The binder, an antibody Fv, covers a largely hydrophobic stretch of helix on an acyl carrier protein from Streptomyces, along with a neighboring loop and the C-terminal tail.

The target sequence: MPAAEIEKVVVEEWCAILETPDHTPDDEFFALGGNSLMAVEFVAKVEQRLGFAFPFEALFVEGTLGSVIEACRSVGAEAS

The starting Fv: VH: EVQLQESGPSLVKPSQTLSLTCSVTGDSKTGLKLSWIRKFPGNKLEYMGYISESGKTNYHPSLKSRISITRDTSKNQHYLQLSSVTTEDTATYYCANSLLDYWGEGTLVTVSA VL: DIVLTQSPATLSVTPGDSVSLSCRASQSIILALHWYQQKSHESPRLLIKYALLRESGIPSRFSGSGSGTDFTLSINSVETEDFGMYFCQQSKSLPYTFGGGTKLEIK

Predicted structure:
């Protein structure tokens, strides 16, 4: 799967769950009002669209949009 | 949408190779990634391993010397081979998608002389 | 390997009782814990994904809670169709592992 498609999916679901059209790589999921239930819903939707297991620590440890995109690209590259 | 069905012999002799097929039918939305799981008598579940969409495999360390997971994308079939079986390999074998939210019906394989 | 320890091994109850099933992980799995039901001669059925998220079609009497190492599956007002085996499974690290199960049986 192309790296640009992975980023598109992650950004779309991130913006949808946080109910915002705006995003930057430094945005923090939990600082923007995300909670654990929203986080697992976001994870589940991204996994459904990408077809590979979501890198859970990128969201719950680092928590930035940029870290999530990079981690998903890394997992996607290994799956291909 | 997606349906998974295991098939193969229900009885295998010790020292032989256990060979199972998982047939995939239905919606093309799911990737071609599949996992194999087995359930021993006594309700112990063991994740055996998976094959990725690209054909890369990851095996449970205890099985690595005896297990092979392969697929034929033209037939939508996945295959499990487990060599040098003993009675301890008697179990119900399942295939499932990579996220483990769709499971086949399972097939009981008995290893007995 | 991450070990999941389920307790109790058996839980005998009367329909209408409310129950809690425990799953404890040998190291933090954050929220990567999933709950399955398995009835006799059936495949496992996913109930709760990522500790908290109830799967579509699962009755609201099922709920999950916990994070880190301690997780709970709760069933409010057990119904007769709920009797069977319950397993937890972690997806934080390969190989994925399952708990030993809790048998929910009629008293």
């Amino acid at each position: 799967m192309p790296a640009a498609e992975i980023e598109k999916v992650v950004v779309e679901e991130w913006c949808a769950i946080l109910e915002t059209p705006d995003h930057t790589p430094d945005d923090e999921f939990f600082a923007l009002g995300g909670n654990s239930l929203m986080a697992v819903e976001f994870v589940a939707k991204v996994e459904q669209r990408l077809g590979f297991a979501f890198p859970f620590e990128a969201l719950f440890v680092e928590g930035t949009l940029g870290s999530v995109i990079e981690a998903c690209r890394s997992v996607g590259a290994e799956a291909s | 949408e997606v349906q998974l069905q295991e098939s193969g012999p229900s009885l295998v002799k010790p020292s032989q190779t256990l060979s199972l097929t998982c047939s995939v039918t239905g919606d093309s939305k799911t990737g071609l990634k599949l996992s194999w799981i087995r359930k021993f008598p006594g309700n112990k579940l063991e994740y055996m391993g998976y094959i990725s969409e690209s054909g890369k495999t990851n095996y449970h360390p205890s099985l690595k010397s005896r297990i092979s997971i392969t697929r034929d994308t033209s037939k939508n079939q996945h295959y499990l081979q487990l060599s040098s079986v003993t009675t301890e390999d008697t179990a119900t074998y399942y295939c499932a998608n990579s996220l483990l939210d769709y499971w086949g019906e399972g097939t009981l394989v008995t290893v007995s002389a | 390997d991450i070990v999941l320890t389920q307790s109790p091994a058996t839980l005998s109850v009367t329909p209408g009782d409310s129950v809690s099933l425990s799953c404890r992980a040998s190291q933090s799995i954050i929220l990567a814990l999933h709950w399955y039901q398995q009835k006799s001669h059936e495949s496992p059925r996913l109930l709760i994904k990522y500790a908290l998220l109830r799967e579509s079609g699962i009755p609201s009497r099922f709920s999950g809670s916990g994070s880190g190492t301690d997780f709970t599956l709760s069933i409010n007002s057990v119904e007769t169709e709920d009797f069977g085996m319950y397993f937890c499974q972690q997806s934080k690290s390969l190989p994925y592992t399952f708990g030993g199960g809790t048998k929910l049986e009629i008293k």

Numbering runs sequentially along each chain, and residues without a VH or VL label are the target's. At the start, VL lies across the helical patch that includes V40, F56 and F60, while VH reaches E47, A53 and the tail. Every structure and binding effect here is predicted by computation, not measured. Each mutant is built on, and compared with, the best design so far, called the template.

## VL Y50K/L52N

Does VL Y50K/L52N make predicted binding better or worse? Far worse, and the starting design remains the template. In CDR-L2, VL Y50 rests against V40, V43, E47 and F56 and hydrogen-bonds to E47, while VL L52 covers S36, L37 and V40. The mutant cannot be placed reliably on the target. Polar side chains probably suit this greasy surface poorly, though either mutation could be responsible.

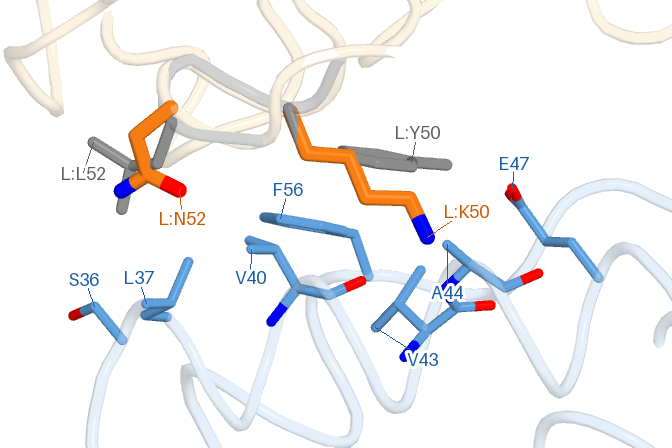
VL Y50K/L52N laid onto the template's pose near V40, V43, E47 and F56, with old side chains gray, new ones orange and target residues blue. Dashes in these pictures mark polar contacts in a single prediction; the description keeps to bonds found in a majority of the models.

## VL K49R

Is VL K49R worth pursuing? Not for binding, which is predicted to stay about the same, so the template is unchanged. This framework lysine only grazes A44, and arginine, another long, positively charged side chain, does likewise.

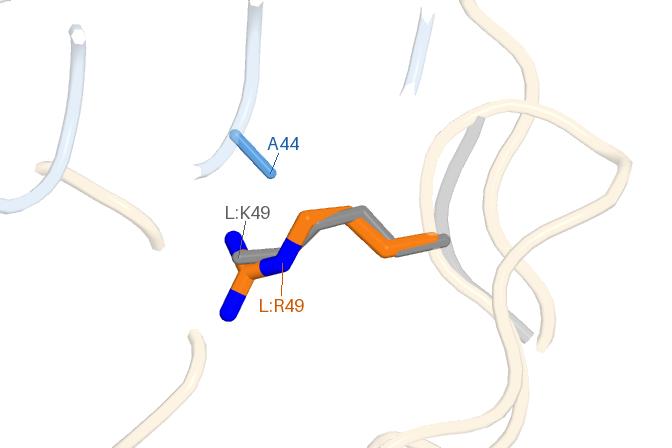
VL K49R beside A44.

## VH K33Y/L99F

Is VH K33Y/L99F tolerated without loss of affinity? Yes, predicted affinity even improves, and this becomes the template. In CDR-H3, VH L99 lies against E47 and A53; phenylalanine keeps E47 and trades A53 for G51 and F52. In CDR-H1, VH K33 brushes G51 and F52, whereas tyrosine brushes A79. Next door, VH L32 gains packing against G51 and F52. Fuller hydrophobic coverage of that loop is a likely reason, but the credit belongs to the pair.

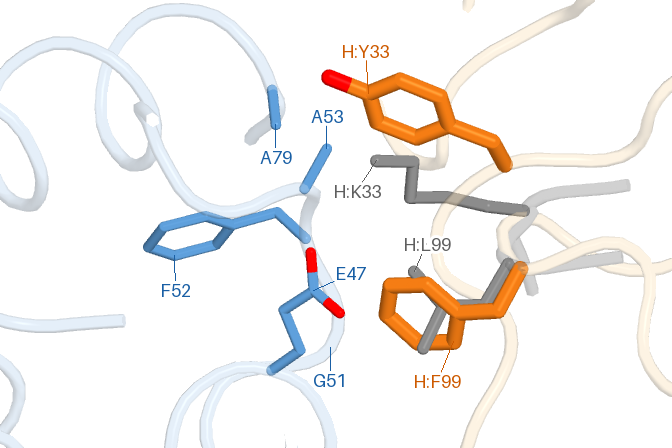
VH K33Y/L99F with E47, G51, F52, A53 and A79.

## VL I30V/Y50L

Does VL I30V/Y50L strengthen or weaken the modelled binding? It weakens it greatly, and the template stays. VL I30, in CDR-L1, sits against F56 and F60, and valine is a carbon shorter. Leucine at VL 50 gives up both the ring and the hydroxyl that bonds to E47. No convincing complex emerges, so simply keeping both positions hydrophobic seems insufficient.

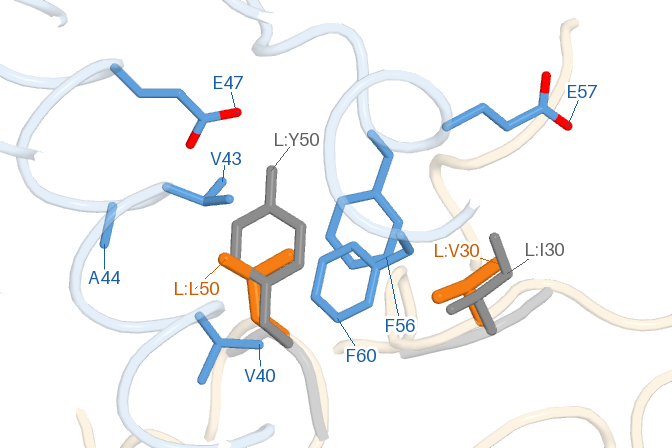
VL I30V/Y50L laid onto the template's pose near V40, E47, F56 and F60.

## VL K92L

Does VL K92L deserve a place in the design? Yes, it is predicted to bind better and is carried forward. The CDR-L3 lysine forms a salt bridge with E57. Leucine gives that up but still lies against E57 and now reaches F56. VL A32 also settles against F56, and VL L31 picks up contact with S36. An exposed salt bridge competes with water, so covering the phenylalanine is plausibly worth more.

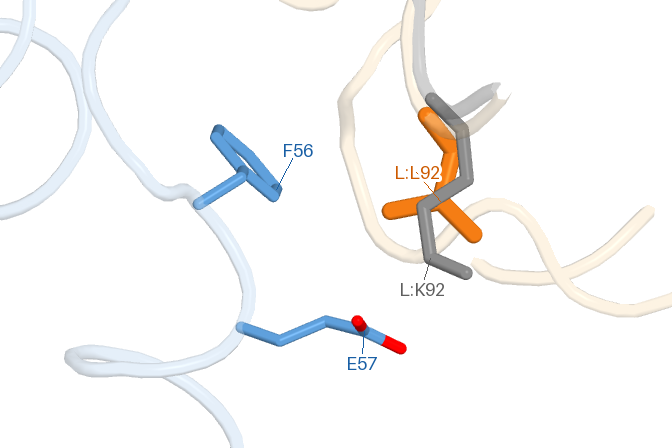
VL K92L with F56 and E57.

## VH F99H

Can the binder take VH F99H without losing affinity? No, computed affinity falls, and phenylalanine stays. Histidine still meets E47 and F52 but exchanges G51 for A53. Elsewhere, VH S54 and VH K56 lose their hydrogen bonds to the backbone of A79 and E78, respectively, and VL L92 comes away from F56. The smaller, more polar ring may seat the binder less well against the loop.

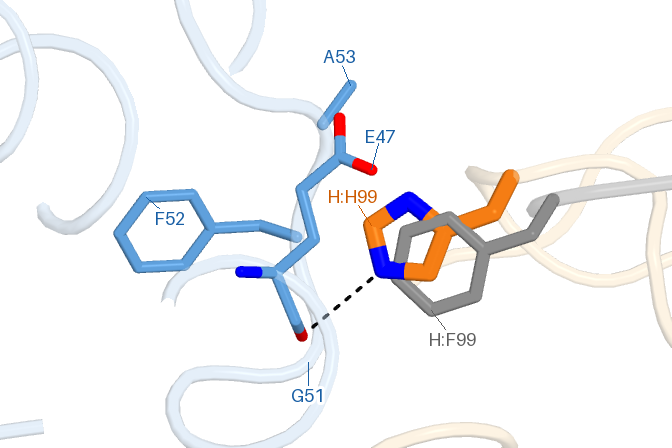
VH F99H with E47, G51, F52 and A53.

## VH S52W

Is binding better or worse with VH S52W? The prediction is better, and this mutant becomes the template. The CDR-H2 serine only skims A79, while tryptophan presses against both A79 and F52. VH Y33 loses its contact with A79, but the broad indole appears to more than compensate by spanning the loop and the tail.

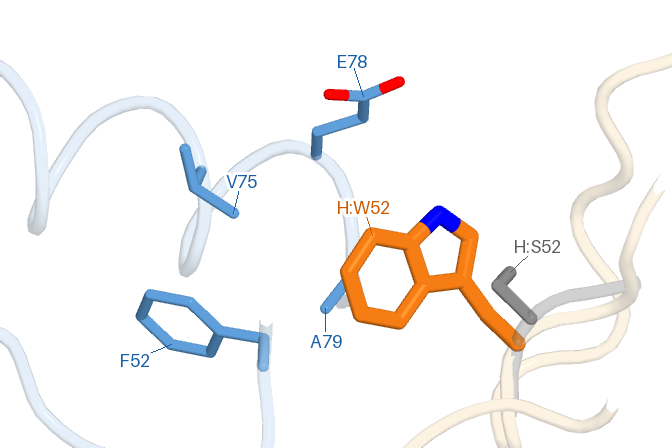
VH S52W with F52, V75, E78 and A79.

## VL Y50F/Y96W

Is VL Y50F/Y96W worth taking further? No, it is expected to bind far worse. Phenylalanine at VL 50 lacks the hydroxyl that bonds to E47, and tryptophan adds bulk at VL 96, a CDR-L3 position that only just reaches A53. Modelling finds no dependable bound arrangement, and this pair alone cannot show which mutation is responsible.

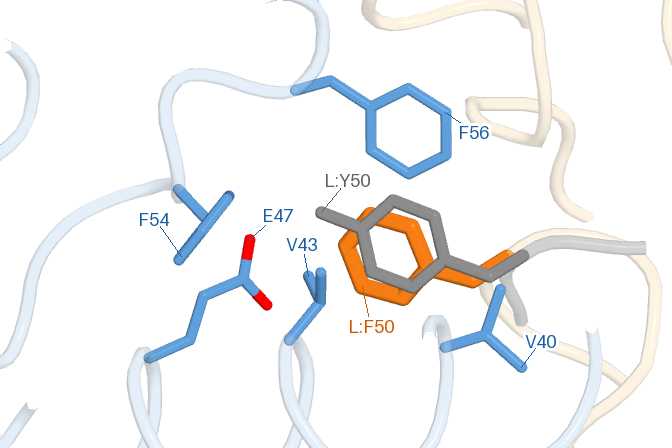
The VL Y50F mutation laid onto the template's pose near V40, V43, E47 and F56.

## VL K49M/L53H

Does affinity survive VL K49M/L53H? No, predicted affinity drops sharply, and neither mutation is kept. Methionine removes the charge beside A44, and histidine replaces the CDR-L2 leucine that covers V40 and E41. The mutant's position on the target is uncertain. A polar ring against V40 is a plausible cause, but the lost lysine may matter too.

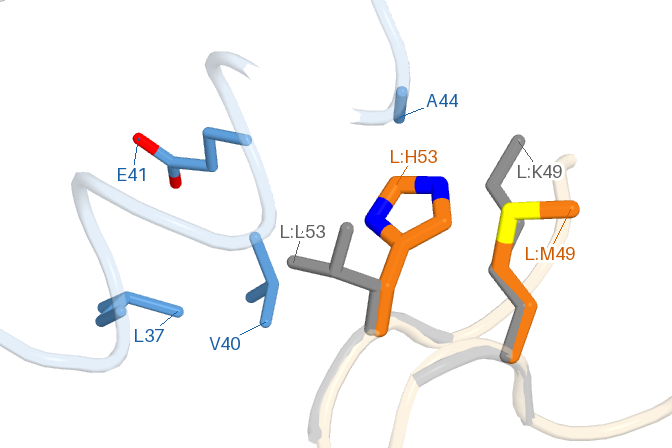
VL K49M/L53H laid onto the template's pose near L37, V40, E41 and A44.

## VL L92Y

Does VL L92Y help or hurt predicted binding? It hurts, so leucine remains. Tyrosine keeps the contacts with F56 and E57 and even adds a hydrogen bond to E57, but VH F99 loses its packing against F52. The larger ring may nudge the binder out of its best fit. As with lysine here, a polar bond to E57 does not make the better design.

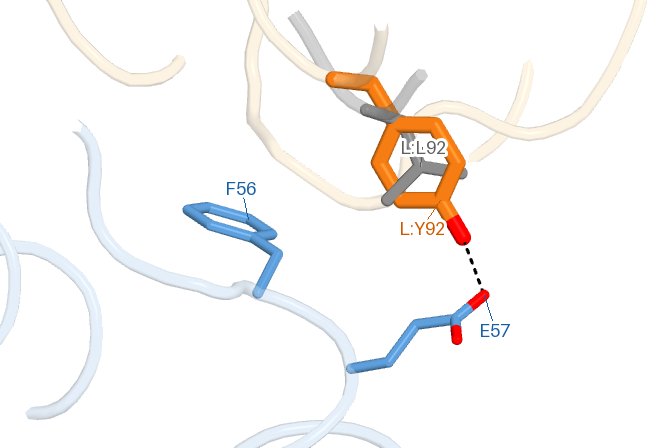
VL L92Y with F56 and E57.

## VL L52W

Is VL L52W a mutant to pursue? No, its modelled binding is far worse. Leucine fits against S36, L37 and V40, and with tryptophan there is no trustworthy model of the complex. Both are hydrophobic, so size or shape is the likelier problem: the rigid indole may not fit this close to the helix.

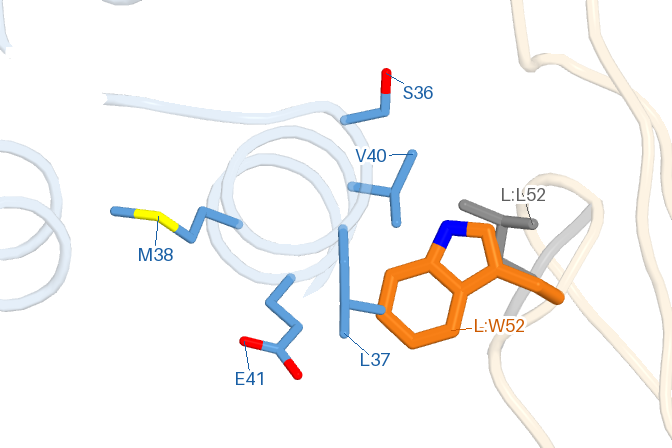
VL L52W laid onto the template's pose near S36, L37 and V40.

## VH W52L with VL L31Y

Are VH W52L and VL L31Y tolerated together? No, affinity is predicted to decline, and the template stands. Leucine at VH 52 keeps A79 but no longer reaches F52. Tyrosine at VL 31, in CDR-L1, retains the leucine's contacts with S36, V40, F56 and F60 and adds a hydrogen bond to S36. Meanwhile VL L52 leaves S36, and VH K56 loses its bond to the E78 backbone. Uncovering F52 would fit the decline, though the mutations cannot be judged separately.

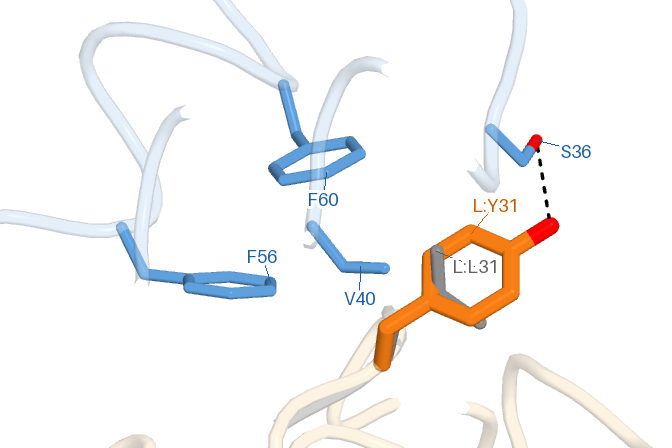
The VL L31Y mutation with S36, V40, F56 and F60.

## VH G31L

Does VH G31L leave the binder better or worse off? Worse, in predicted binding, so glycine is kept. This CDR-H1 glycine lightly touches G51, and leucine makes no consistent contact with the target. The contacts explain little here; glycine may allow a backbone shape that the CDR needs.

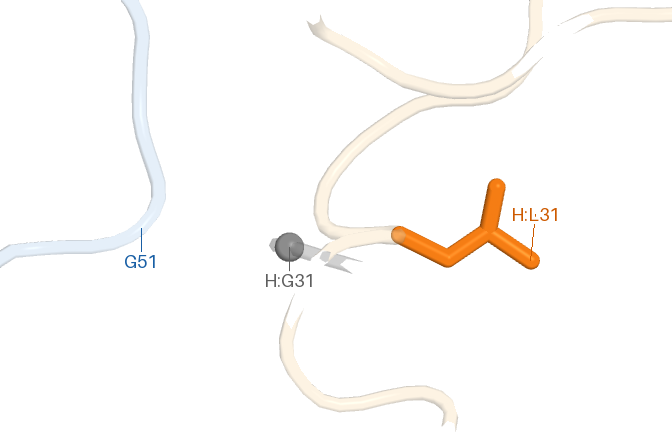
VH G31L beside G51.

## VL Y50F

Is VL Y50F on its own worth pursuing? No, it is computed to bind far worse. Phenylalanine offers the same ring to V40, V43 and F56 and lacks only the hydroxyl, yet the mutant has no well-defined placement. This points to the hydrogen bond with E47 as an anchor, and the mutation alone could account for the outcome of VL Y50F/Y96W.

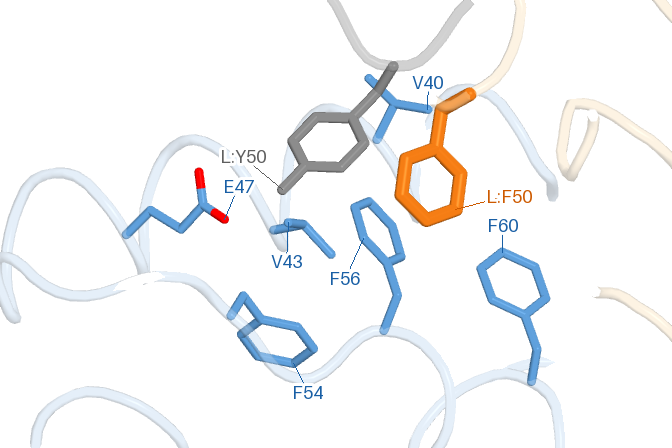
VL Y50F laid onto the template's pose near V40, V43, E47 and F56.

## VL Y50W

Is VL Y50W accepted with affinity intact? No, the predicted loss is large, and tyrosine stays. The binder shifts, and the tryptophan lands on E7, K8, V11 and H23, away from the tyrosine's site. VH L32 loses G51, and VH W52 loses F52 and A79. Indole can donate a hydrogen bond, but probably cannot match tyrosine's fit and reach to E47.

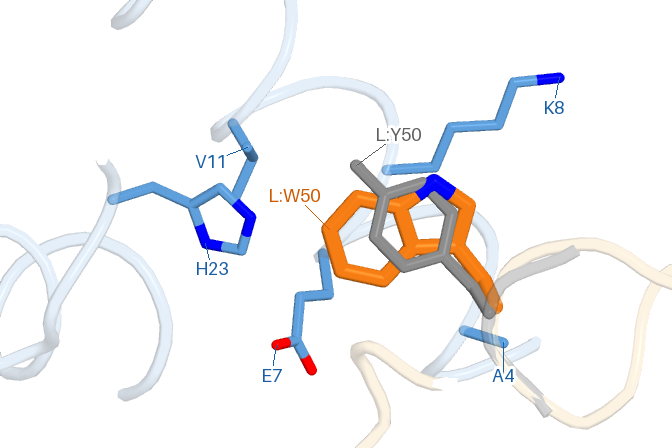
VL Y50W with the template binder laid onto the new pose, near E7, K8, V11 and H23.

## What this target wants

The best design carries VH K33Y/S52W/L99F and VL K92L. It has a confidently modelled interface and is predicted to bind far better than the starting Fv.

Its sequence: VH: EVQLQESGPSLVKPSQTLSLTCSVTGDSKTGLYLSWIRKFPGNKLEYMGYIWESGKTNYHPSLKSRISITRDTSKNQHYLQLSSVTTEDTATYYCANSFLDYWGEGTLVTVSA VL: DIVLTQSPATLSVTPGDSVSLSCRASQSIILALHWYQQKSHESPRLLIKYALLRESGIPSRFSGSGSGTDFTLSINSVETEDFGMYFCQQSLSLPYTFGGGTKLEIK

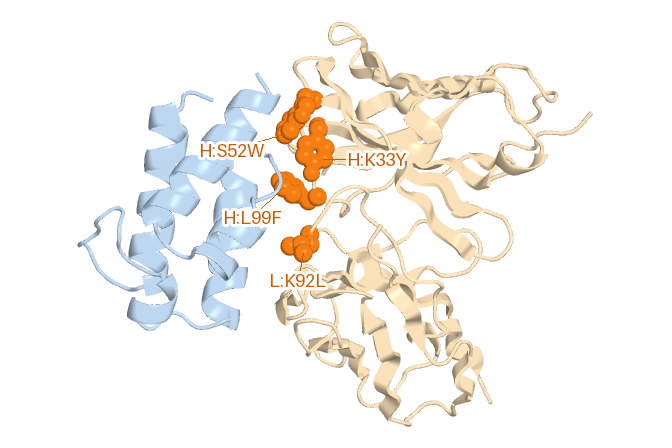
The final complex, with the target pale blue, the binder pale orange and side chains that differ from the start as orange spheres.

On the helices, the predictions favor tyrosine at VL 50, with its ring against V40, V43 and F56 and its hydroxyl bonded to E47. Aliphatic side chains surround it: VL L52 and VL L53 over V40, and VL I30, VL L31, VL A32 and VL L92 over F56. Of these, only VL 52 and VL 92 are tested singly, and leucine is preferred at both.

At the G51–F52 loop, the predictions favor large hydrophobic rings, VH W52 and VH F99, alongside VH L32, which also makes a backbone hydrogen bond to G51. VH S54 and VH K56 hold the tail's backbone at A79 and E78.

They argue against replacing VL Y50, putting bulky rings at VL 52 or VL 92, using histidine at VH 99, or swapping VH G31 for leucine. At E57, they prefer close hydrophobic packing to a salt bridge or an extra hydrogen bond.